The binder covers a stretch of the ribonuclease VapC from Haladaptatus sp. R4 where an exposed strand runs between patches of nonpolar side chains bordered by acidic residues. All structures and binding outcomes described here are computed, and none comes from an experiment.

Target sequence: MYGKALANSKARDSEKPTKNSAKNLTRISKRDRMNCLDSSFLIDYLEGDDGAQAWLDDREDTMLATTTVALYETYRGVLWSHSPMTMDDVFDTFDWATVLDFDETAARESAQIQRELRENGTPVGTPDVMIGAIVRSIGGTVVTRDSDFDYIRGVDVENY

Starting minibinder, 94 residues: MSEKEKLKARAEKEKKKNGGRFRVKPRDENGYLKAYAPGLTKEQVKRFAELLRAIVPVEVDEDTKEFTIPVPESLSDNEQILAAYQKYLEVKRE

A model of the two together, with the target as the first chain:
Amino acid sequence: MYGKALANSKARDSEKPTKNSAKNLTRISKRDRMNCLDSSFLIDYLEGDDGAQAWLDDREDTMLATTTVALYETYRGVLWSHSPMTMDDVFDTFDWATVLDFDETAARESAQIQRELRENGTPVGTPDVMIGAIVRSIGGTVVTRDSDFDYIRGVDVENY
Amino acid sequence: MSEKEKLKARAEKEKKKNGGRFRVKPRDENGYLKAYAPGLTKEQVKRFAELLRAIVPVEVDEDTKEFTIPVPESLSDNEQILAAYQKYLEVKRE
Repeated sequence: MYGKALANSKARDSEKPTKNSAKNLTRISKRDRMNCLDSSFLIDYLEGDDGAQAWLDDREDTMLATTTVALYETYRGVLWSHSPMTMDDVFDTFDWATVLDFDETAARESAQIQRELRENGTPVGTPDVMIGAIVRSIGGTVVTRDSDFDYIRGVDVENY
Repeated sequence: MSEKEKLKARAEKEKKKNGGRFRVKPRDENGYLKAYAPGLTKEQVKRFAELLRAIVPVEVDEDTKEFTIPVPESLSDNEQILAAYQKYLEVKRE
């Protein structure tokens, strides 16, 4: 008789990968952190969401960023959805934001986050892990409506 | 107005509203990071260039307020962007 192994319940109490990452986060005050807009924000803003617009309107002097991962997801969305927008239209709409690249440091951080998520039994989709990795590497804040970011340790989460 | 025209008009309005923000764009064709600080005065641009040169080589165009930053081998792009933002904040708060 086959027993189904439903869950690996071995959540290890592992220390965070480095104290330097946590220390860097605490050195940057919340008001000075880069606010990184995730793909849900970009898409909601393009669709005229009142919450995304209001959130942005209240923040004239903060650095706003997004990632090449969030841009990719937004580009994919406009190409697949028969949207009237082009990829150039998307890029130009967010010309006022900094663009953070998925670099080799972020690749390492993504792998660490995936290990932490696996140890905790809290899987998160790969694009969100990659965005979280970029944000964590610079002690930033992710601006999102996706509760999956709450499972990524060491990332400040702000909703809009 | 069509849906596309509405989206483009809103995008243009937001570009005007947010055009003074400090920002860093992807590397140019020469591989350099480009930072833009259009909300700084010319005096602040000189001060920001001074602070940046303590941590990275930088070329500045004082008229366009564009800062060209080569990639130092000891810092990632995102670390350079964070460091430049921190120097920008120092200038804005003087």

At the start, the binder's first helix lies against target Tyr45, Asp57 and Trp96. Its first strand makes backbone hydrogen bonds to target Thr98 and Val99, and its third helix covers target Met34, Met63, Leu100 and Ile138. Each round modifies the best design so far and is judged against it.

In round 1, our model suggests that F22H with I81T severely hinders recognition of the target. Beforehand, binder Phe22, in a loop, rests on target Met63, while Ile81 of the third helix meets target Met34, Thr98 and Leu100. The variant cannot be placed reliably and is dropped. Both replacements add polarity at largely nonpolar contacts, a plausible cost, though their effects cannot be separated.

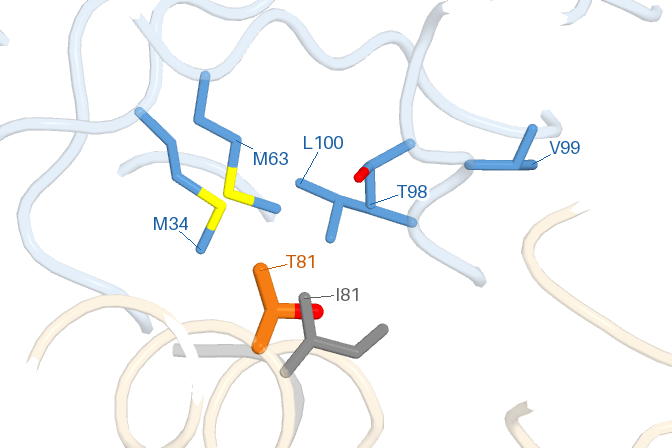
I81T superposed on the earlier pose near target Met34, Thr98 and Leu100, with the old side chain gray, the new one orange and target residues blue. Each close-up shows one of several predicted models, with close polar atoms joined by dashes; the text follows the consensus of the predictions, so the two can differ.

In round 2, N18F with A84L yields a tighter predicted binder. In the first helix, Asn18 touches only target Trp96, whereas Phe18 also reaches target Leu56 and Leu64. Position 84 of the third helix makes no lasting contact as either alanine or leucine. An aromatic ring filling a hydrophobic patch may explain the gain, but an indirect contribution from A84L cannot be excluded. Both are carried forward.

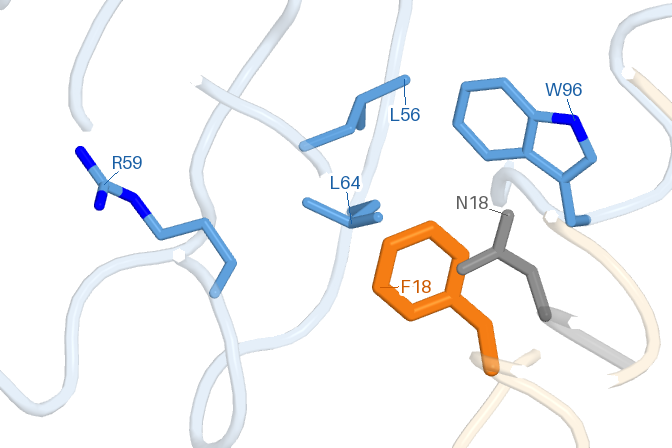
N18F among target Leu56, Arg59, Leu64 and Trp96.

The short version for round 3, E14N with Y85L: likely much worse binding. Glu14 of the first helix lies against target Tyr45, Leu56 and Trp96 and hydrogen-bonds to Gln53. Tyr85 of the third helix covers target Asp32, Met34 and Met63. The shorter side chains may fail to span these sites, but the variant has no dependable pose to inspect. Neither is kept.

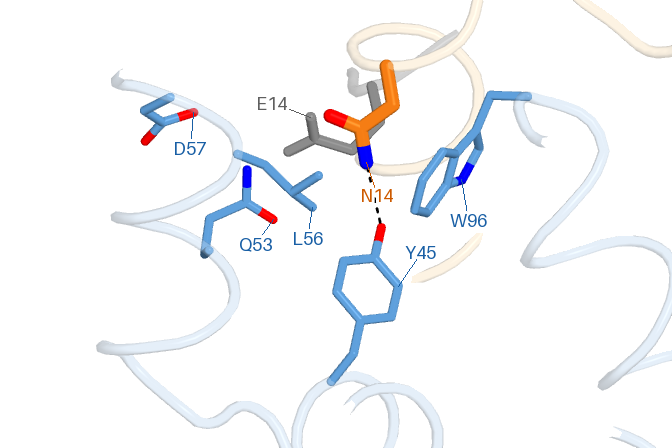
E14N beside target Tyr45, Gln53, Leu56, Asp57 and Trp96.

Round 4 concerns P72F with N78L: predicted binding worsens sharply. Binder loop position 72 has no stable target contact before or after. In the third helix, Leu78 still touches target Leu100 but cannot make the hydrogen bond that asparagine offers to the backbone of target Asp101. The binder shifts, and its Phe18, Phe22 and Ile81 lose nonpolar contacts. The pair is discarded.

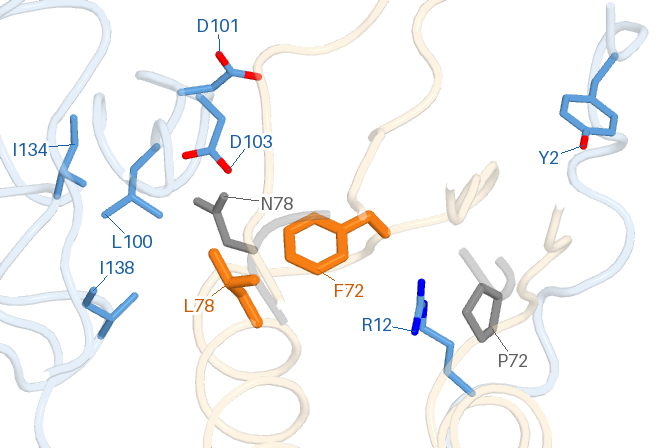
N78L and P72F, with target residues including Leu100, Asp101 and Ile134.

For round 5, our model suggests that R10N with L89V greatly impairs recognition. In the first helix, Asn10 keeps a backbone hydrogen bond to target Tyr45 but loses the arginine side chain's bonds to the backbone of target Tyr45 and Leu46, presumably for lack of reach. Val89 of the third helix touches target Asp32, as leucine does. A salt bridge from binder Lys4 to target Asp89 also disappears. Neither replacement is retained.

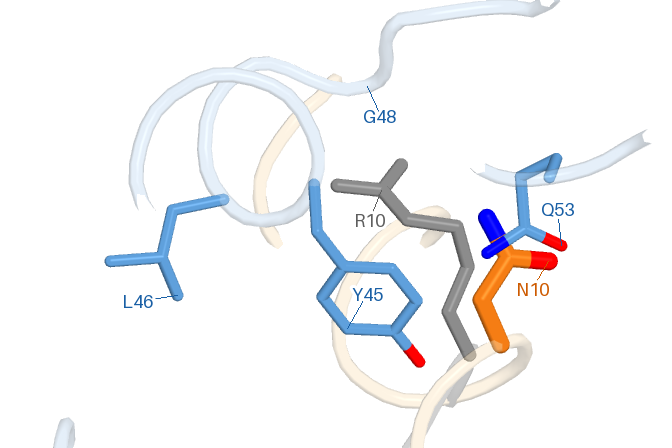
R10N near target Tyr45, Leu46, Gly48 and Gln53.

A83V, applied in round 6, yields a binder predicted to be about equivalent to the best design so far. Neither side chain at this third-helix position engages the target consistently, which probably explains the tolerance. Alanine stays.

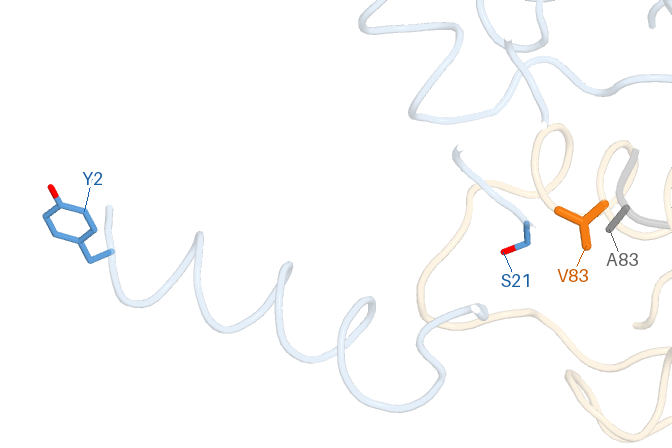
A83V with target Tyr2 and Ser21.

The short version for R21E in round 7: likely no change. In the binder loop after the first helix, Arg21 hydrogen-bonds to the backbone of target Arg59, Glu60 and Thr62. Glutamate gives up these bonds and brings a negative charge near target Asp61. The contacts do not explain why this is tolerated, and the replacement is not adopted.

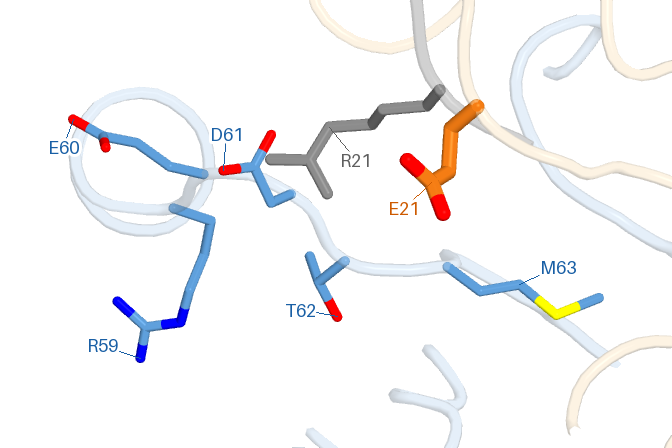
R21E beside the target loop from Arg59 to Met63.

Round 8 examines L82Y with L89A, both in the third helix: modelled binding worsens. Binder Tyr82 keeps leucine's contacts with target Ile28 and Ile138 and adds Met34 and Met63, while binder Ala89 touches target Met63 instead of Asp32. The binder moves, and its Arg21 changes backbone partners. The larger ring and the smaller alanine may together reseat the helix less favorably. Both leucines stay.

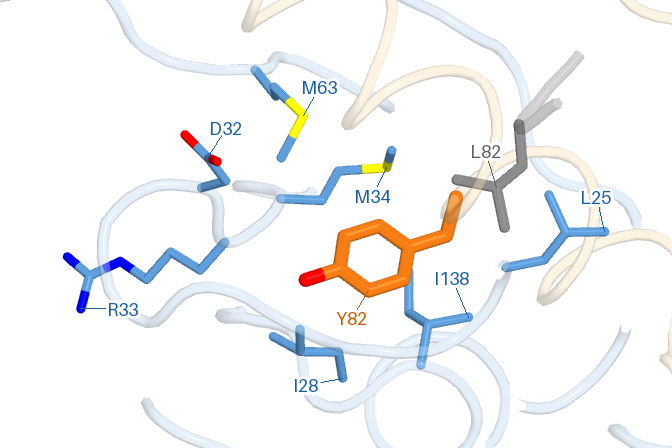
L82Y among target residues including Ile28, Met34, Met63 and Ile138.

In round 9, our model suggests that R21K hinders recognition. The binder's lysine keeps the hydrogen bond to the backbone of target Glu60 and gains a salt bridge to Asp61, but loses the bonds to target Arg59 and Thr62. Since glutamate loses those too without penalty, the contacts leave this result unexplained. Arginine remains.

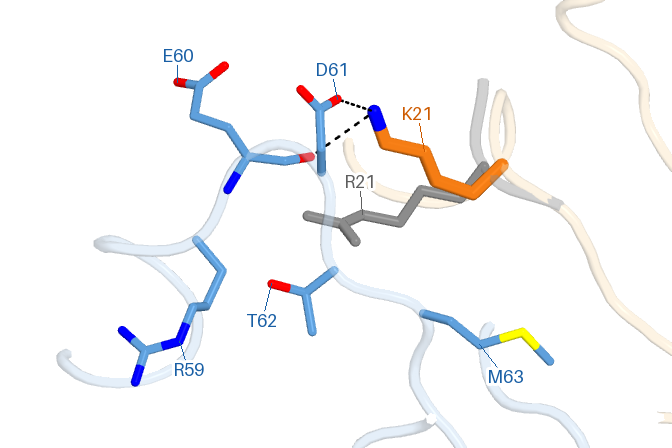
R21K beside target Arg59, Glu60, Asp61 and Thr62.

N78L with R93E, applied in round 10, yields a far looser predicted binder. Binder Leu78 again lacks the hydrogen bond to target Asp101, and the pose again shifts. At the end of the third helix, Glu93 forfeits arginine's salt bridge to target Asp32. The resemblance to round 4 suggests that binder Asn78 helps position this helix, although N78L is never tested alone. The pair is set aside.

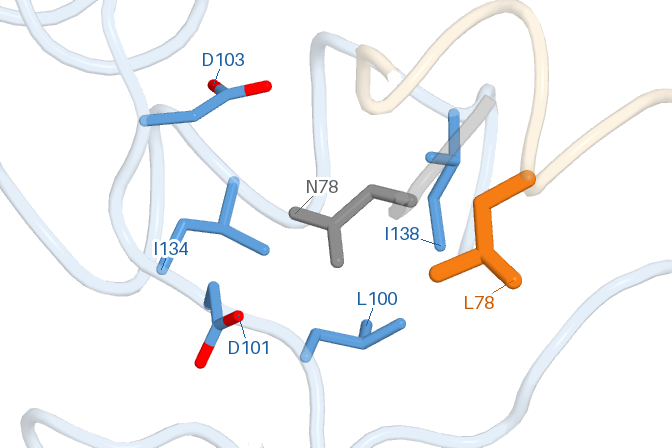
N78L near target Leu100, Asp101, Asp103, Ile134 and Ile138.

In brief, for K15I in round 11: likely much the same binding. Lys15 of the first helix forms a salt bridge with target Asp95, whereas isoleucine leans against target Asp95 and Trp96. The new packing may offset the lost charge pair. Lysine is kept.

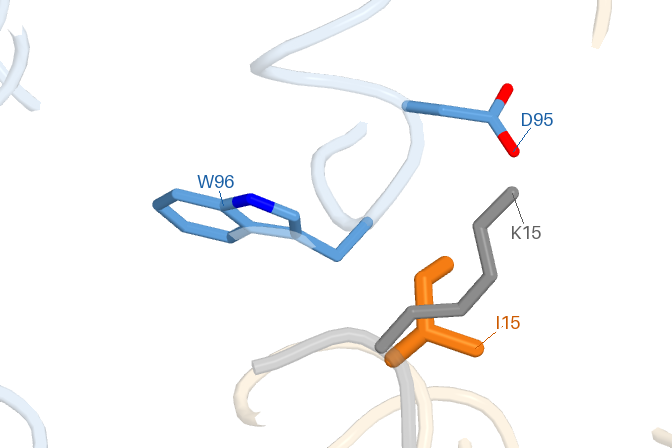
K15I next to target Asp95 and Trp96.

Round 12 concerns K17N with Y85I: computed binding deteriorates greatly. Lys17 of the first helix hydrogen-bonds to the backbone of target Leu56 and Asp57 and pairs with the charge of the latter, while binder Tyr85 covers target Asp32, Met34 and Met63. No trustworthy placement emerges for the variant, which is dropped. Asparagine lacks lysine's charge and length, isoleucine lacks tyrosine's broad ring, and either loss could matter.

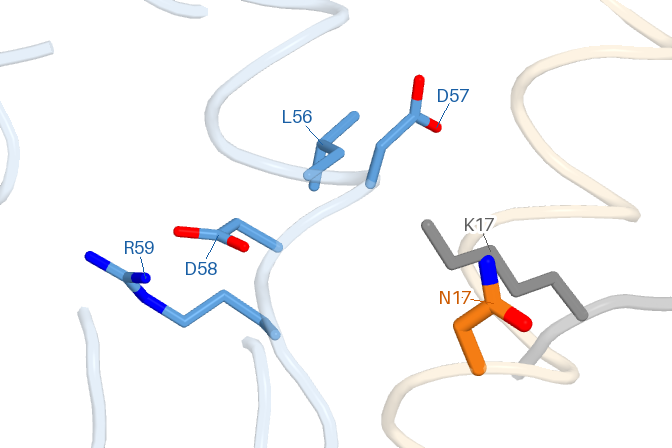
K17N superposed on the earlier pose near target Leu56, Asp57, Asp58 and Arg59.

In round 13, our model suggests that E14D enhances recognition. Binder Asp14 gives up glutamate's contacts with target Gln53, Leu56 and Trp96, but stays against target Tyr45 and now hydrogen-bonds to it. Its charge remains close to target Asp57, so relief of repulsion is not an evident cause. The shorter side chain may instead hold its carboxylate at a better distance from the tyrosine. E14D is carried forward.

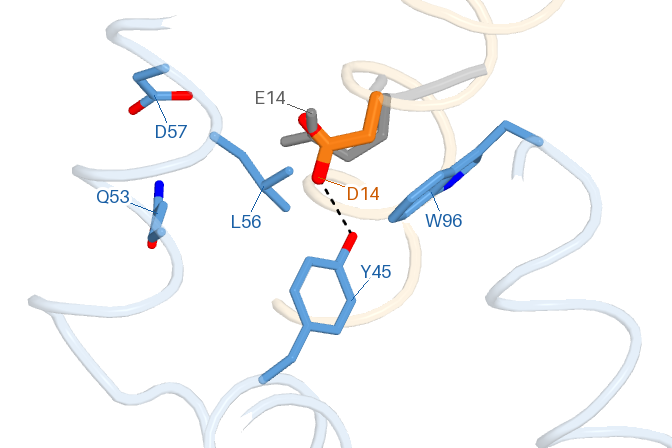
E14D beside target Tyr45, Gln53, Leu56, Asp57 and Trp96.

R23K with Y85Q, applied in round 14, is expected to yield a much looser binder. In the first strand, Lys23 preserves the hydrogen bond and salt bridge to target Asp95 but loses arginine's packing against Trp96. Binder Gln85 still touches target Met34 and Met63 and bonds to Thr98, but leaves Asp32. The pose shifts, and binder Val24 loses its backbone bonds to target Thr98 and Val99. The flat guanidinium and aromatic groups may help keep the strands aligned, and both original residues stay.

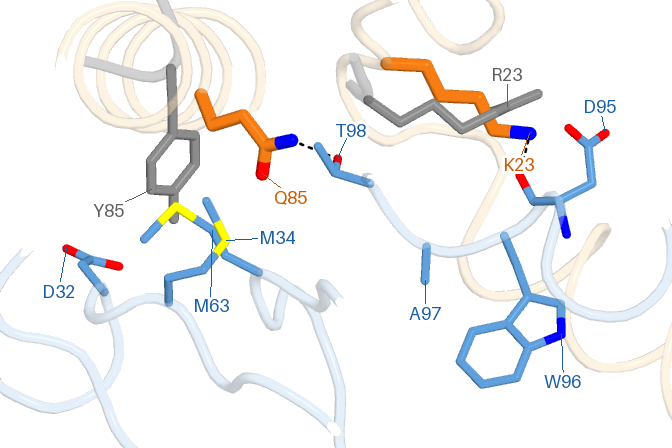
Y85Q and R23K with target residues including Asp32, Met34, Met63, Asp95 and Trp96.

The short version for G19W in round 15: likely much worse binding. Gly19, at the end of the first helix, only grazes target Trp96. Tryptophan contacts target Asp61, Thr62 and Met63, but the binder is displaced, breaking hydrogen bonds from its Lys17 to target Asp57 and from its Arg21 to target Thr62. The original pose may lack room for the ring, or the turn may need glycine's flexibility. Glycine is retained.

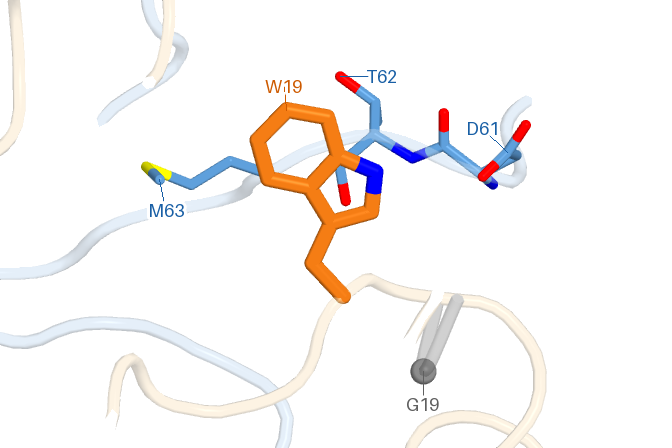
G19W near target Asp61, Thr62 and Met63, with the earlier binder superposed on the new pose.

The best design overall comes from round 13 and carries E14D, N18F and A84L. It is predicted to bind far better than the starting design, with a confidently modelled interface.

Final sequence: MSEKEKLKARAEKDKKKFGGRFRVKPRDENGYLKAYAPGLTKEQVKRFAELLRAIVPVEVDEDTKEFTIPVPESLSDNEQILALYQKYLEVKRE

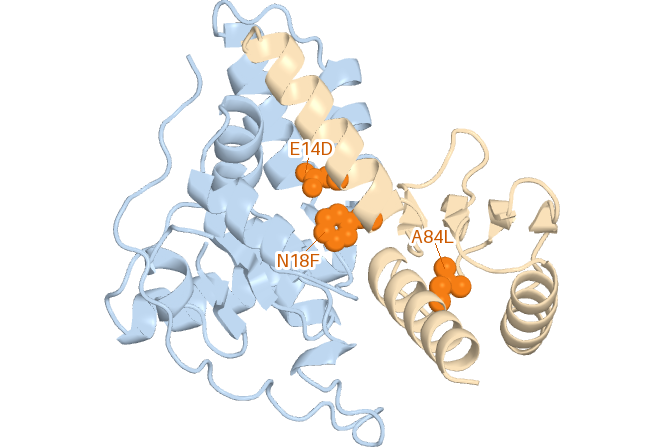
The final complex, with the target pale blue, the binder pale orange and side chains that differ from the start as orange spheres.

The predictions favor a binder whose strand pairs with target Thr98 and Val99 through binder Val24, with binder Arg23 alongside, engaging target Asp95 and Trp96. In the first helix, they favor a short acidic side chain at position 14 to bond with target Tyr45, and phenylalanine at 18, tested only together with Leu84, against target Leu56, Leu64 and Trp96. Paired replacements suggest, less directly, keeping the binder's long, basic Arg10 and Lys17, its nonpolar Phe22, Ile81 and Leu82, its hydrogen-bonding Asn78, and its aromatic Tyr85 over target Met34 and Met63.

Binder positions 15 and 83 tolerate the replacements tried, and position 21 accepts glutamate but does worse with lysine. The predictions disfavor tryptophan at binder position 19 and combinations that shorten the side chains reaching the target or make nonpolar contacts polar. Every variant that shifts the pose is predicted to bind worse, even when it gains new contacts.